# Varying a minibinder against a Tumebacillus NIPSNAP protein

The surface this binder covers on its target, a NIPSNAP domain-containing protein from Tumebacillus, runs from helices bearing nonpolar and charged side chains, across a short loop, to a strand whose backbone offers hydrogen bonds. The 94-residue minibinder meets it mainly with helix 1, the loop that follows, and helix 4.

Target sequence: MAVRGFFEYRIEDGKREDYIQLIAKLRAKRTQAGLENYSVSESIDQKNLVVETFLAPSMEEYRDVEAKLLKDPETVELLQTLDTYIVGGLARKRSGFLPN

Starting binder: NQEINNIVKEVEDLAFQEYYGEEEFASKSAAEQAHIRNKRIKRLKKLLKQLKRQLRILKRIGPGSKEVREDLKEVKGFIAVAKLLIQSLKRALQ

The predicted pose of the binder on its target:
Amino acid sequence: MAVRGFFEYRIEDGKREDYIQLIAKLRAKRTQAGLENYSVSESIDQKNLVVETFLAPSMEEYRDVEAKLLKDPETVELLQTLDTYIVGGLARKRSGFLPN
Amino acid sequence: NQEINNIVKEVEDLAFQEYYGEEEFASKSAAEQAHIRNKRIKRLKKLLKQLKRQLRILKRIGPGSKEVREDLKEVKGFIAVAKLLIQSLKRALQ
Repeated sequence: MAVRGFFEYRIEDGKREDYIQLIAKLRAKRTQAGLENYSVSESIDQKNLVVETFLAPSMEEYRDVEAKLLKDPETVELLQTLDTYIVGGLARKRSGFLPN
Repeated sequence: NQEINNIVKEVEDLAFQEYYGEEEFASKSAAEQAHIRNKRIKRLKKLLKQLKRQLRILKRIGPGSKEVREDLKEVKGFIAVAKLLIQSLKRALQ
């Protein structure tokens, strides 16, 4: 079953410019690994709140994409940096998956 | 290398738990969430120790064969992943 996934988190104050450069690189990595329709949106009414969205053909294929990304040292470095930009770190980001 | 593959899969499962929005986890109390996060840290520290042991073994063998070179790359990469997960979990506990 195809899934529509999202991540939601807040960016630390003062990190917005750095985040924009970093997330562009992460988007490229995620798209190359197989996520489709990947986008990043900032909330209109909540400061520093960001939502990432994407499509995957199934939860299993999404998990395979994540496993592939973890094997890429450049992606891991990007995630290490992203962890310092997210309020509460990567472990505090919210995730969800919906039927597409 | 089966020993390395087993360690790597366990780290991947823990990474997936952090990236995968679990409705059951989110509905737990703050104390229960902290307990689970501490358990994940404890397990990751054990896996990190195992990865570092594998790294020492591979370095003693040397990078002469393709298999050893590939294993070295994978082990070094997953040491970084385990450290990232531990750091992120600790930050979430603050």

Every structure and every effect on binding described here is computed, not measured. Each round makes one replacement in the template, the best design so far. Residues belong to the binder unless marked as the target's.

## Helix 4 and the loop after helix 1

Round 1 makes E74W in helix 4, where the glutamate only grazes target K71. The predicted effect on binding is negative, and the template stays. The tryptophan rests against target K71, E12 gains a salt bridge to that lysine, and Y20 meets target Y62. These added contacts do not explain the loss.

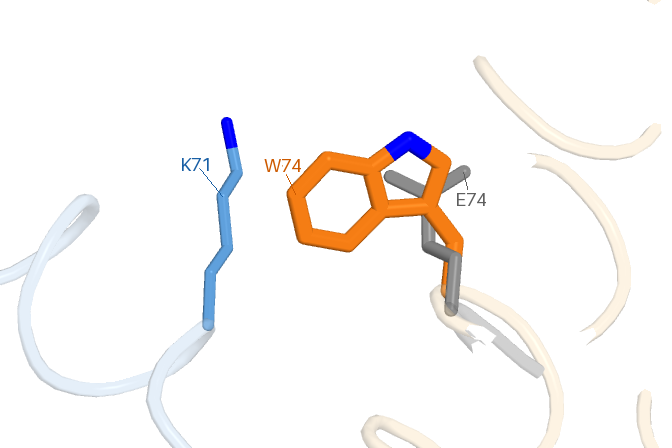
E74W beside target K71, with the old side chain gray, the new one orange and the target's residues blue. Only one of the repeated predictions is pictured each time, with dashes for its possible hydrogen bonds; the discussion ignores those that don't recur across predictions.

Round 2 makes G21P at a loop glycine lightly touching target S95 and F97. Modelled binding seems far weaker than for the template. The binder shifts, the proline finds no stable partner, and hydrogen bonds from Y19 to target S95 and from R37 to target A91 disappear. Y19 and Y20 find other contacts, but proline, rigid and lacking a backbone NH, probably keeps the loop from fitting the strand.

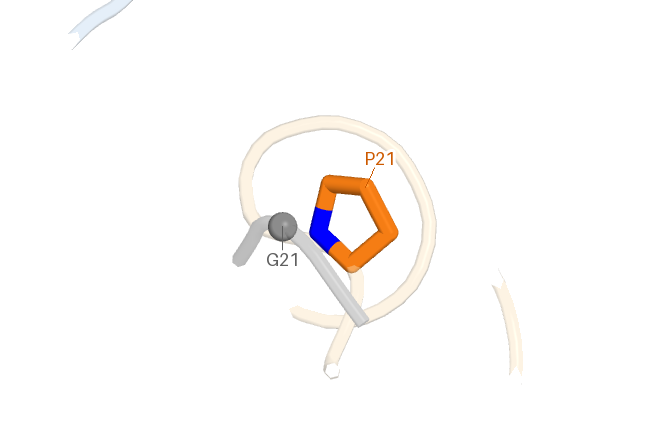
G21P, with the old binder laid onto the new pose and no target residue near enough to draw.

Round 3 makes V81L in helix 4, where valine sits against target L70 and V76. The prediction calls binding greatly weakened. The variant cannot be placed reliably on the target, so there are no new contacts to read. Leucine is also nonpolar, which suggests a problem of size or shape.

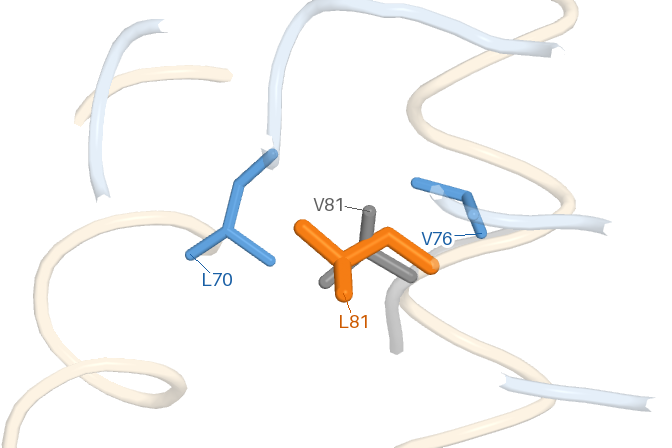
V81L with target L70 and V76.

## Helix 1 and its junction with the loop

Round 4 makes F16Q in helix 1, whose phenylalanine lies against target R63. The computed effect on binding is strongly negative, and no dependable binding arrangement emerges. An aromatic ring can cover an arginine side chain in a way that flexible, polar glutamine probably cannot.

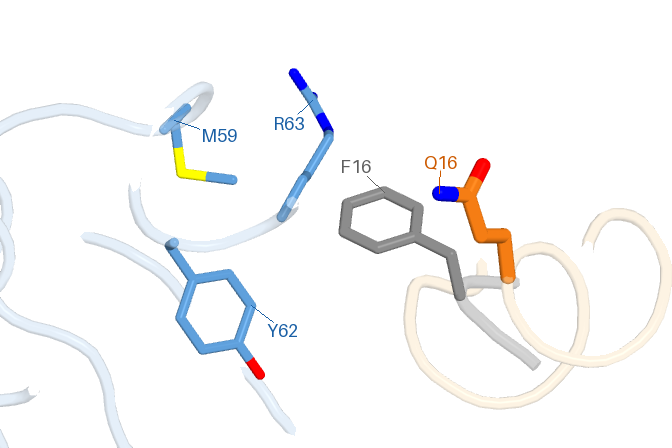
F16Q with target M59, Y62 and R63.

Round 5 makes F16Y, adding a hydroxyl to the same ring beside target R63. Predicted binding strength falls far below the template's, again with the binder's placement uncertain. A ring alone is evidently not enough. Both replacements add polarity, so the site may need a wholly nonpolar side chain, and F16 stays.

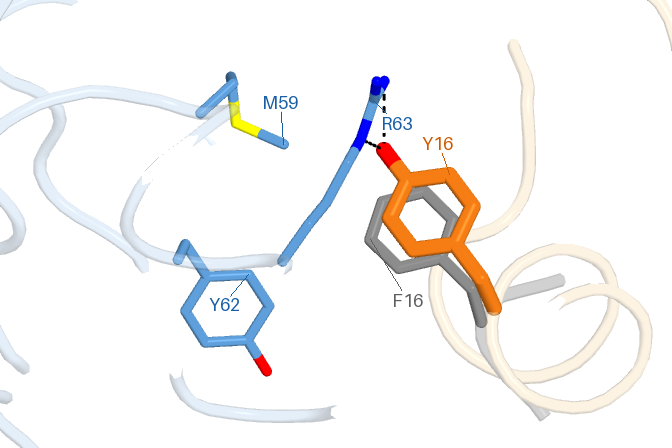
F16Y with target M59, Y62 and R63.

Round 6 makes Y19F in helix 1, where tyrosine leans on target K93 and forms a backbone hydrogen bond with target S95. The computed verdict is greatly improved binding, and this variant becomes the template. F19 settles against target L90, its backbone bond moves to target K93, and neighboring Y20 gains contact with target Y62 and E66. Losing the hydroxyl probably lets the ring enter nonpolar surroundings without stripping water from a polar group.

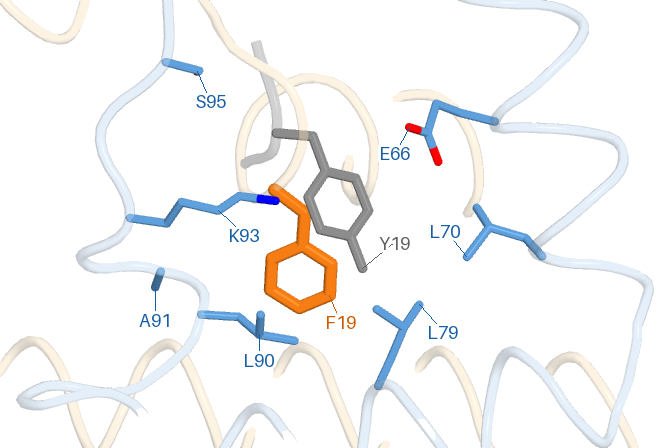
Y19F among target residues including L70, L90, K93 and S95.

Round 7 makes Y20N in the loop, where tyrosine touches target Y62 and E66 and hydrogen-bonds to the latter. The predicted effect is positive, so N20 joins F19 in the template. Asparagine hydrogen-bonds to target Y62 and nestles against that ring and target F97. A compact polar side chain may fit between the target's helix and strand more easily.

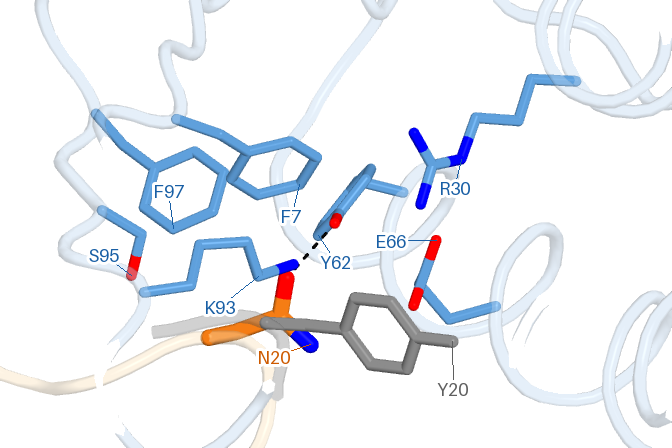
Y20N with target residues including F7, Y62, E66 and F97.

## Around the target's loop and strand

Round 8 makes S88Q in helix 4, where serine hydrogen-bonds to target D83 and the backbone of target L90 and A91. Binding looks far weaker in the model than for the template. Glutamine touches target D83 and L90 but makes none of those bonds, and E18 and R37 lose their hold on target A91. The longer side chain probably cannot fit where the small hydroxyl does.

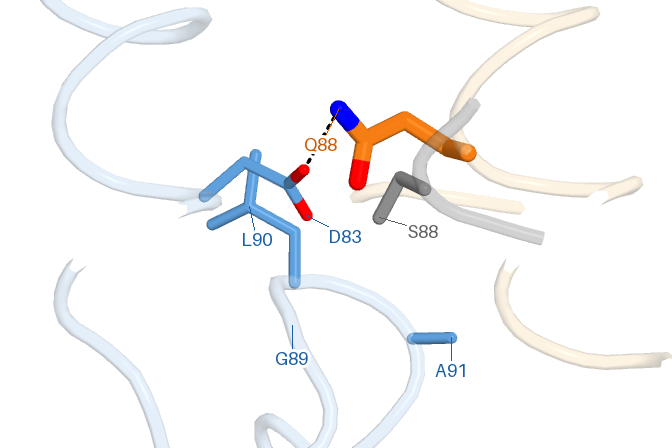
S88Q with target D83, G89, L90 and A91.

Round 9 makes F19W, enlarging the residue that contacts target L90 and shares a backbone bond with target K93. The prediction calls binding essentially unchanged, so F19 stays. Tryptophan keeps both interactions. Elsewhere, E12 gains contacts with target A67 and K71 while E18 and R37 lose theirs with target A91, changes that may offset each other.

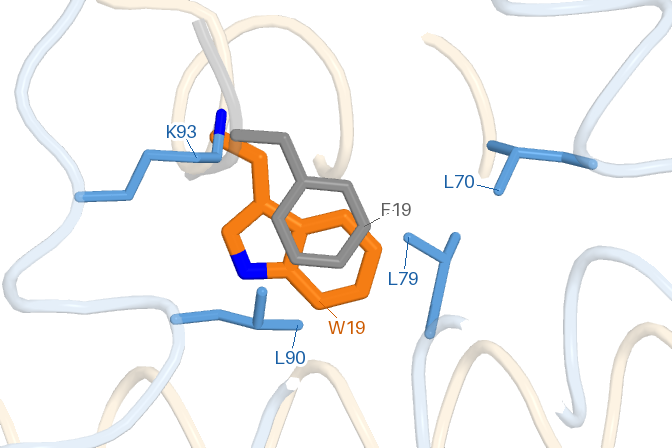
F19W with target L70, L79, L90 and K93.

Round 10 makes A26H in helix 2, at an alanine with no lasting target contact. The computed effect is neutral, and the template keeps alanine. Histidine reaches target R94, and N20 gains a hydrogen bond to target E66. Contact at this rim of the interface seems to add little.

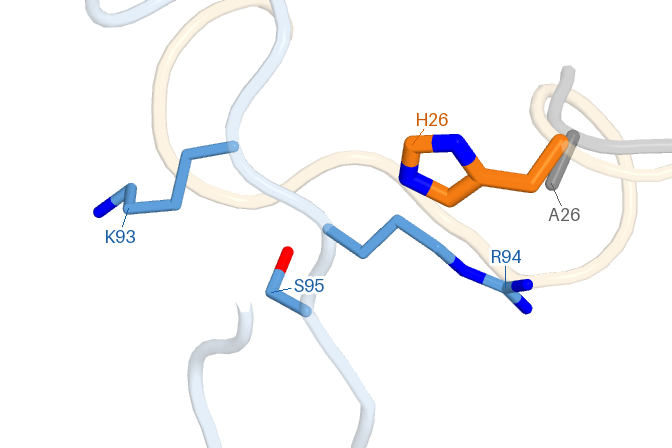
A26H with target K93, R94 and S95.

Round 11 makes L84H in helix 4, where leucine lies among target L79, Q80, D83 and L90. Expected binding strength is far lower than the template's, and the model yields no trustworthy complex. A flat, polar histidine is probably a poor partner for the two target leucines.

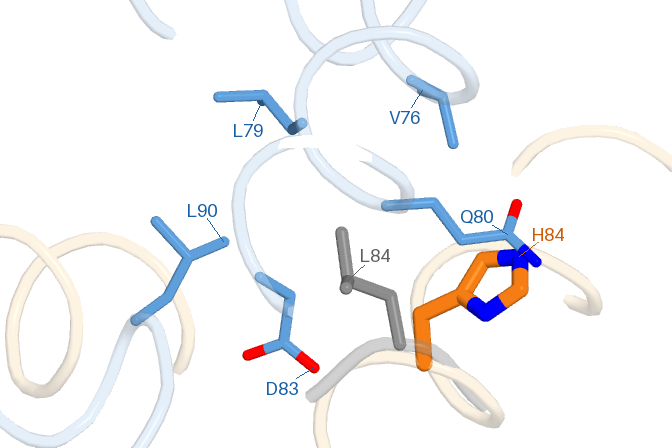
L84H with target V76, L79, Q80, D83 and L90.

Round 12 makes E22G at a loop glutamate that has no consistent partner on the target. The prediction is improved binding, and G22 is carried forward. The glycine forms a backbone hydrogen bond with target S95, while N20 gains a hydrogen bond to target E66. Glycine allows backbone angles that other residues resist, which likely helps the loop lie along the strand.

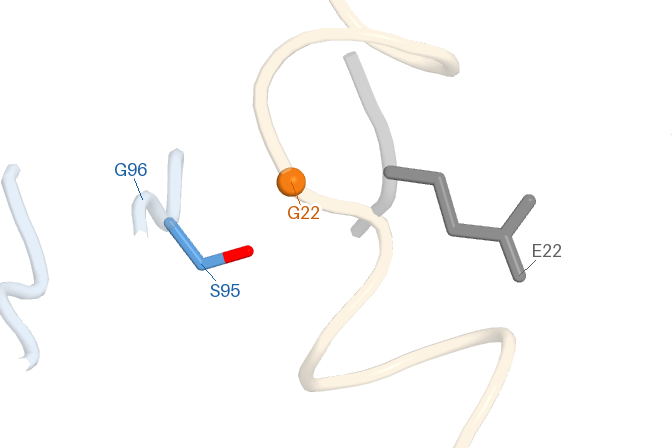
E22G with target S95 and G96.

## Across the target's helices and their borders

Round 13 makes V81W at the valine facing target L70 and V76. The modelled effect on binding is strongly negative, with no reliable placement for the binder. As with leucine, the added bulk probably exceeds the room beneath helix 4.

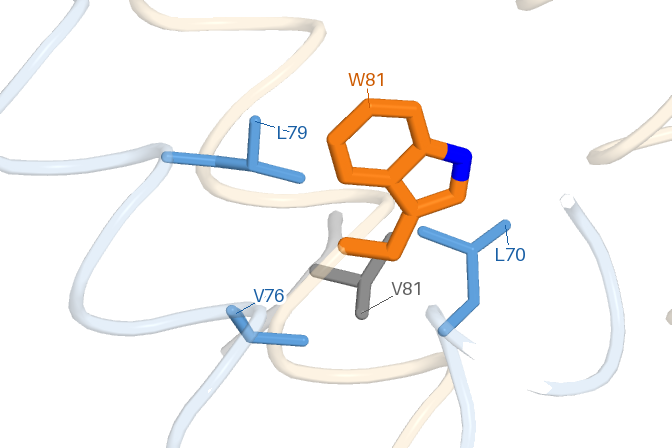
V81W with target L70, V76 and L79.

Round 14 makes N20H, where asparagine now hydrogen-bonds to target Y62 and E66 and rests against target Y62 and F97. Predicted binding is weaker than for the template, which keeps N20. Histidine retains these partners and also reaches target F7, but the backbone bonds from F19 to target K93 and from G21 and G22 to target S95 vanish. The ring may gain its own contacts at the cost of displacing the loop.

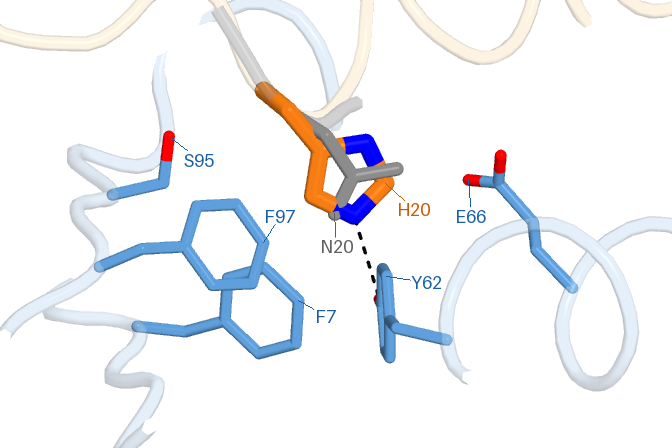
N20H with target F7, Y62, E66, S95 and F97.

Round 15 makes R91L in helix 4, where arginine forms a salt bridge with target D83 and covers target G88 and G89. The computed verdict is little change in binding, and R91 stays. Leucine keeps only the contact with target G89. The salt bridge apparently contributes little, perhaps because water competes for both charges.

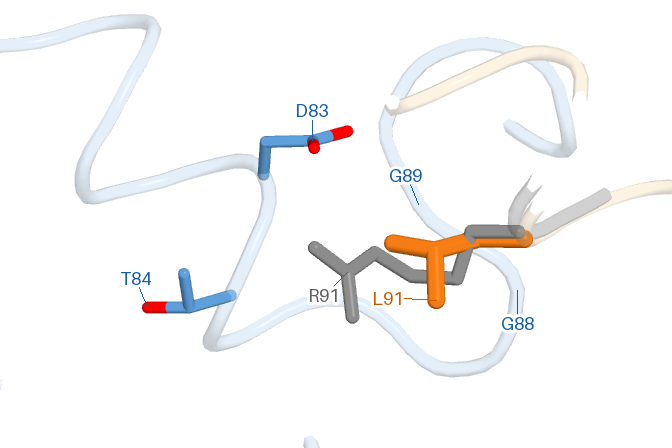
R91L with target D83, T84, G88 and G89.

Round 16 makes V81K, again opposite target L70 and V76. The predicted effect is strongly negative, and how the variant would sit remains unresolved. Lysine brings charge to a nonpolar patch, but like leucine and tryptophan it is also larger than valine, so crowding is the likeliest shared cause.

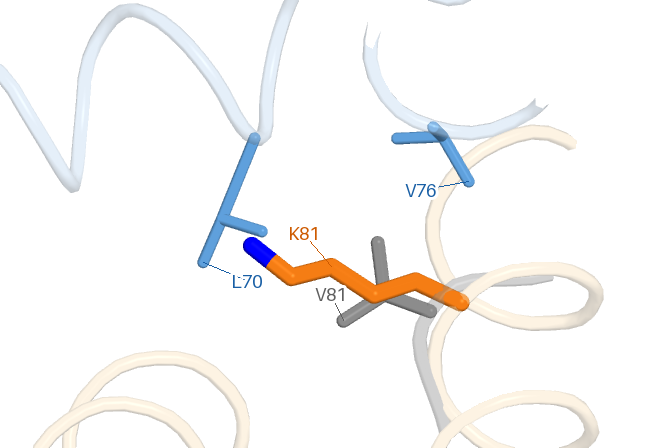
V81K, laid onto the earlier design's pose, with target L70 and V76.

Round 17 makes F19M at the phenylalanine that meets target L90 and bonds through the backbone to target K93. Modelled binding seems level with the template's, and F19 is retained. Methionine only brushes target F7, L70, L90, K93 and S95, so the contacts do not explain the tie. Together with the tryptophan result, it suggests that hydrophobic character matters more here than exact shape.

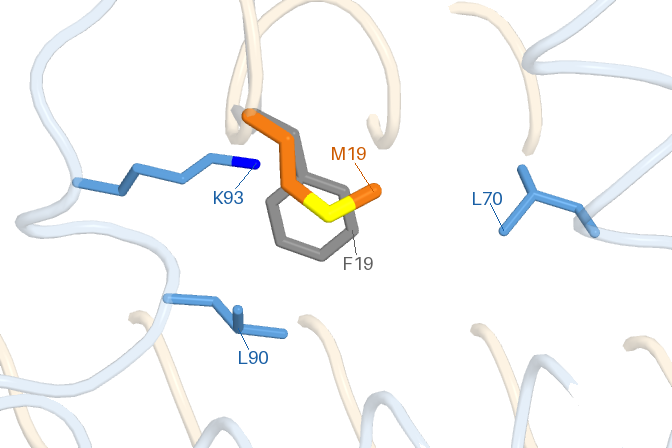
F19M with target L70, L90 and K93.

## The interface as a whole

The best design carries Y19F, Y20N and E22G. It is predicted to bind far better than the start, and its interface is modelled with confidence.

Final binder: NQEINNIVKEVEDLAFQEFNGGEEFASKSAAEQAHIRNKRIKRLKKLLKQLKRQLRILKRIGPGSKEVREDLKEVKGFIAVAKLLIQSLKRALQ

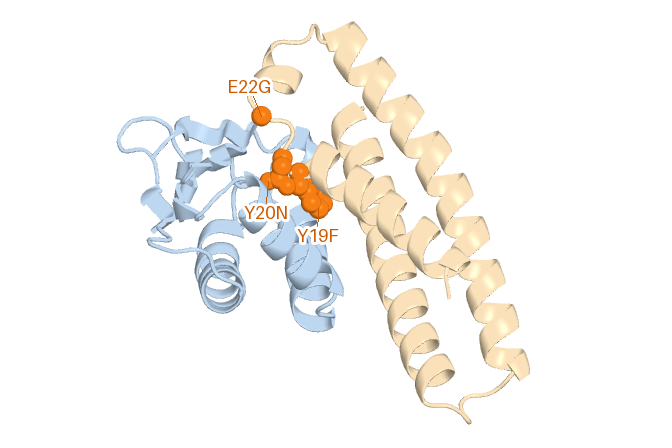
The whole final complex, with the target pale blue, the binder pale orange and the side chains that differ from the start as orange spheres.

Against the target's helices, the predictions favor closely fitted nonpolar side chains: phenylalanine at binder position 16, a small valine at 81 and leucine at 84. They favor serine at 88, where it bonds to target D83 and the nearby loop backbone. Position 19 accepts phenylalanine, tryptophan or methionine about equally.

Along the target's strand, they favor a compact, flexible loop, with asparagine at 20 and glycines at 21 and 22 making backbone bonds to target S95. Positions 26 and 91 tolerate the replacements tried.

The predictions argue against added polarity at 16 or 84, tyrosine at 19, the ring side chains tried at 20, proline at 21, tryptophan at 74, and extra bulk at 81 or 88. In these models, a close fit and intact backbone hydrogen bonds appear to matter more than additional side-chain contacts.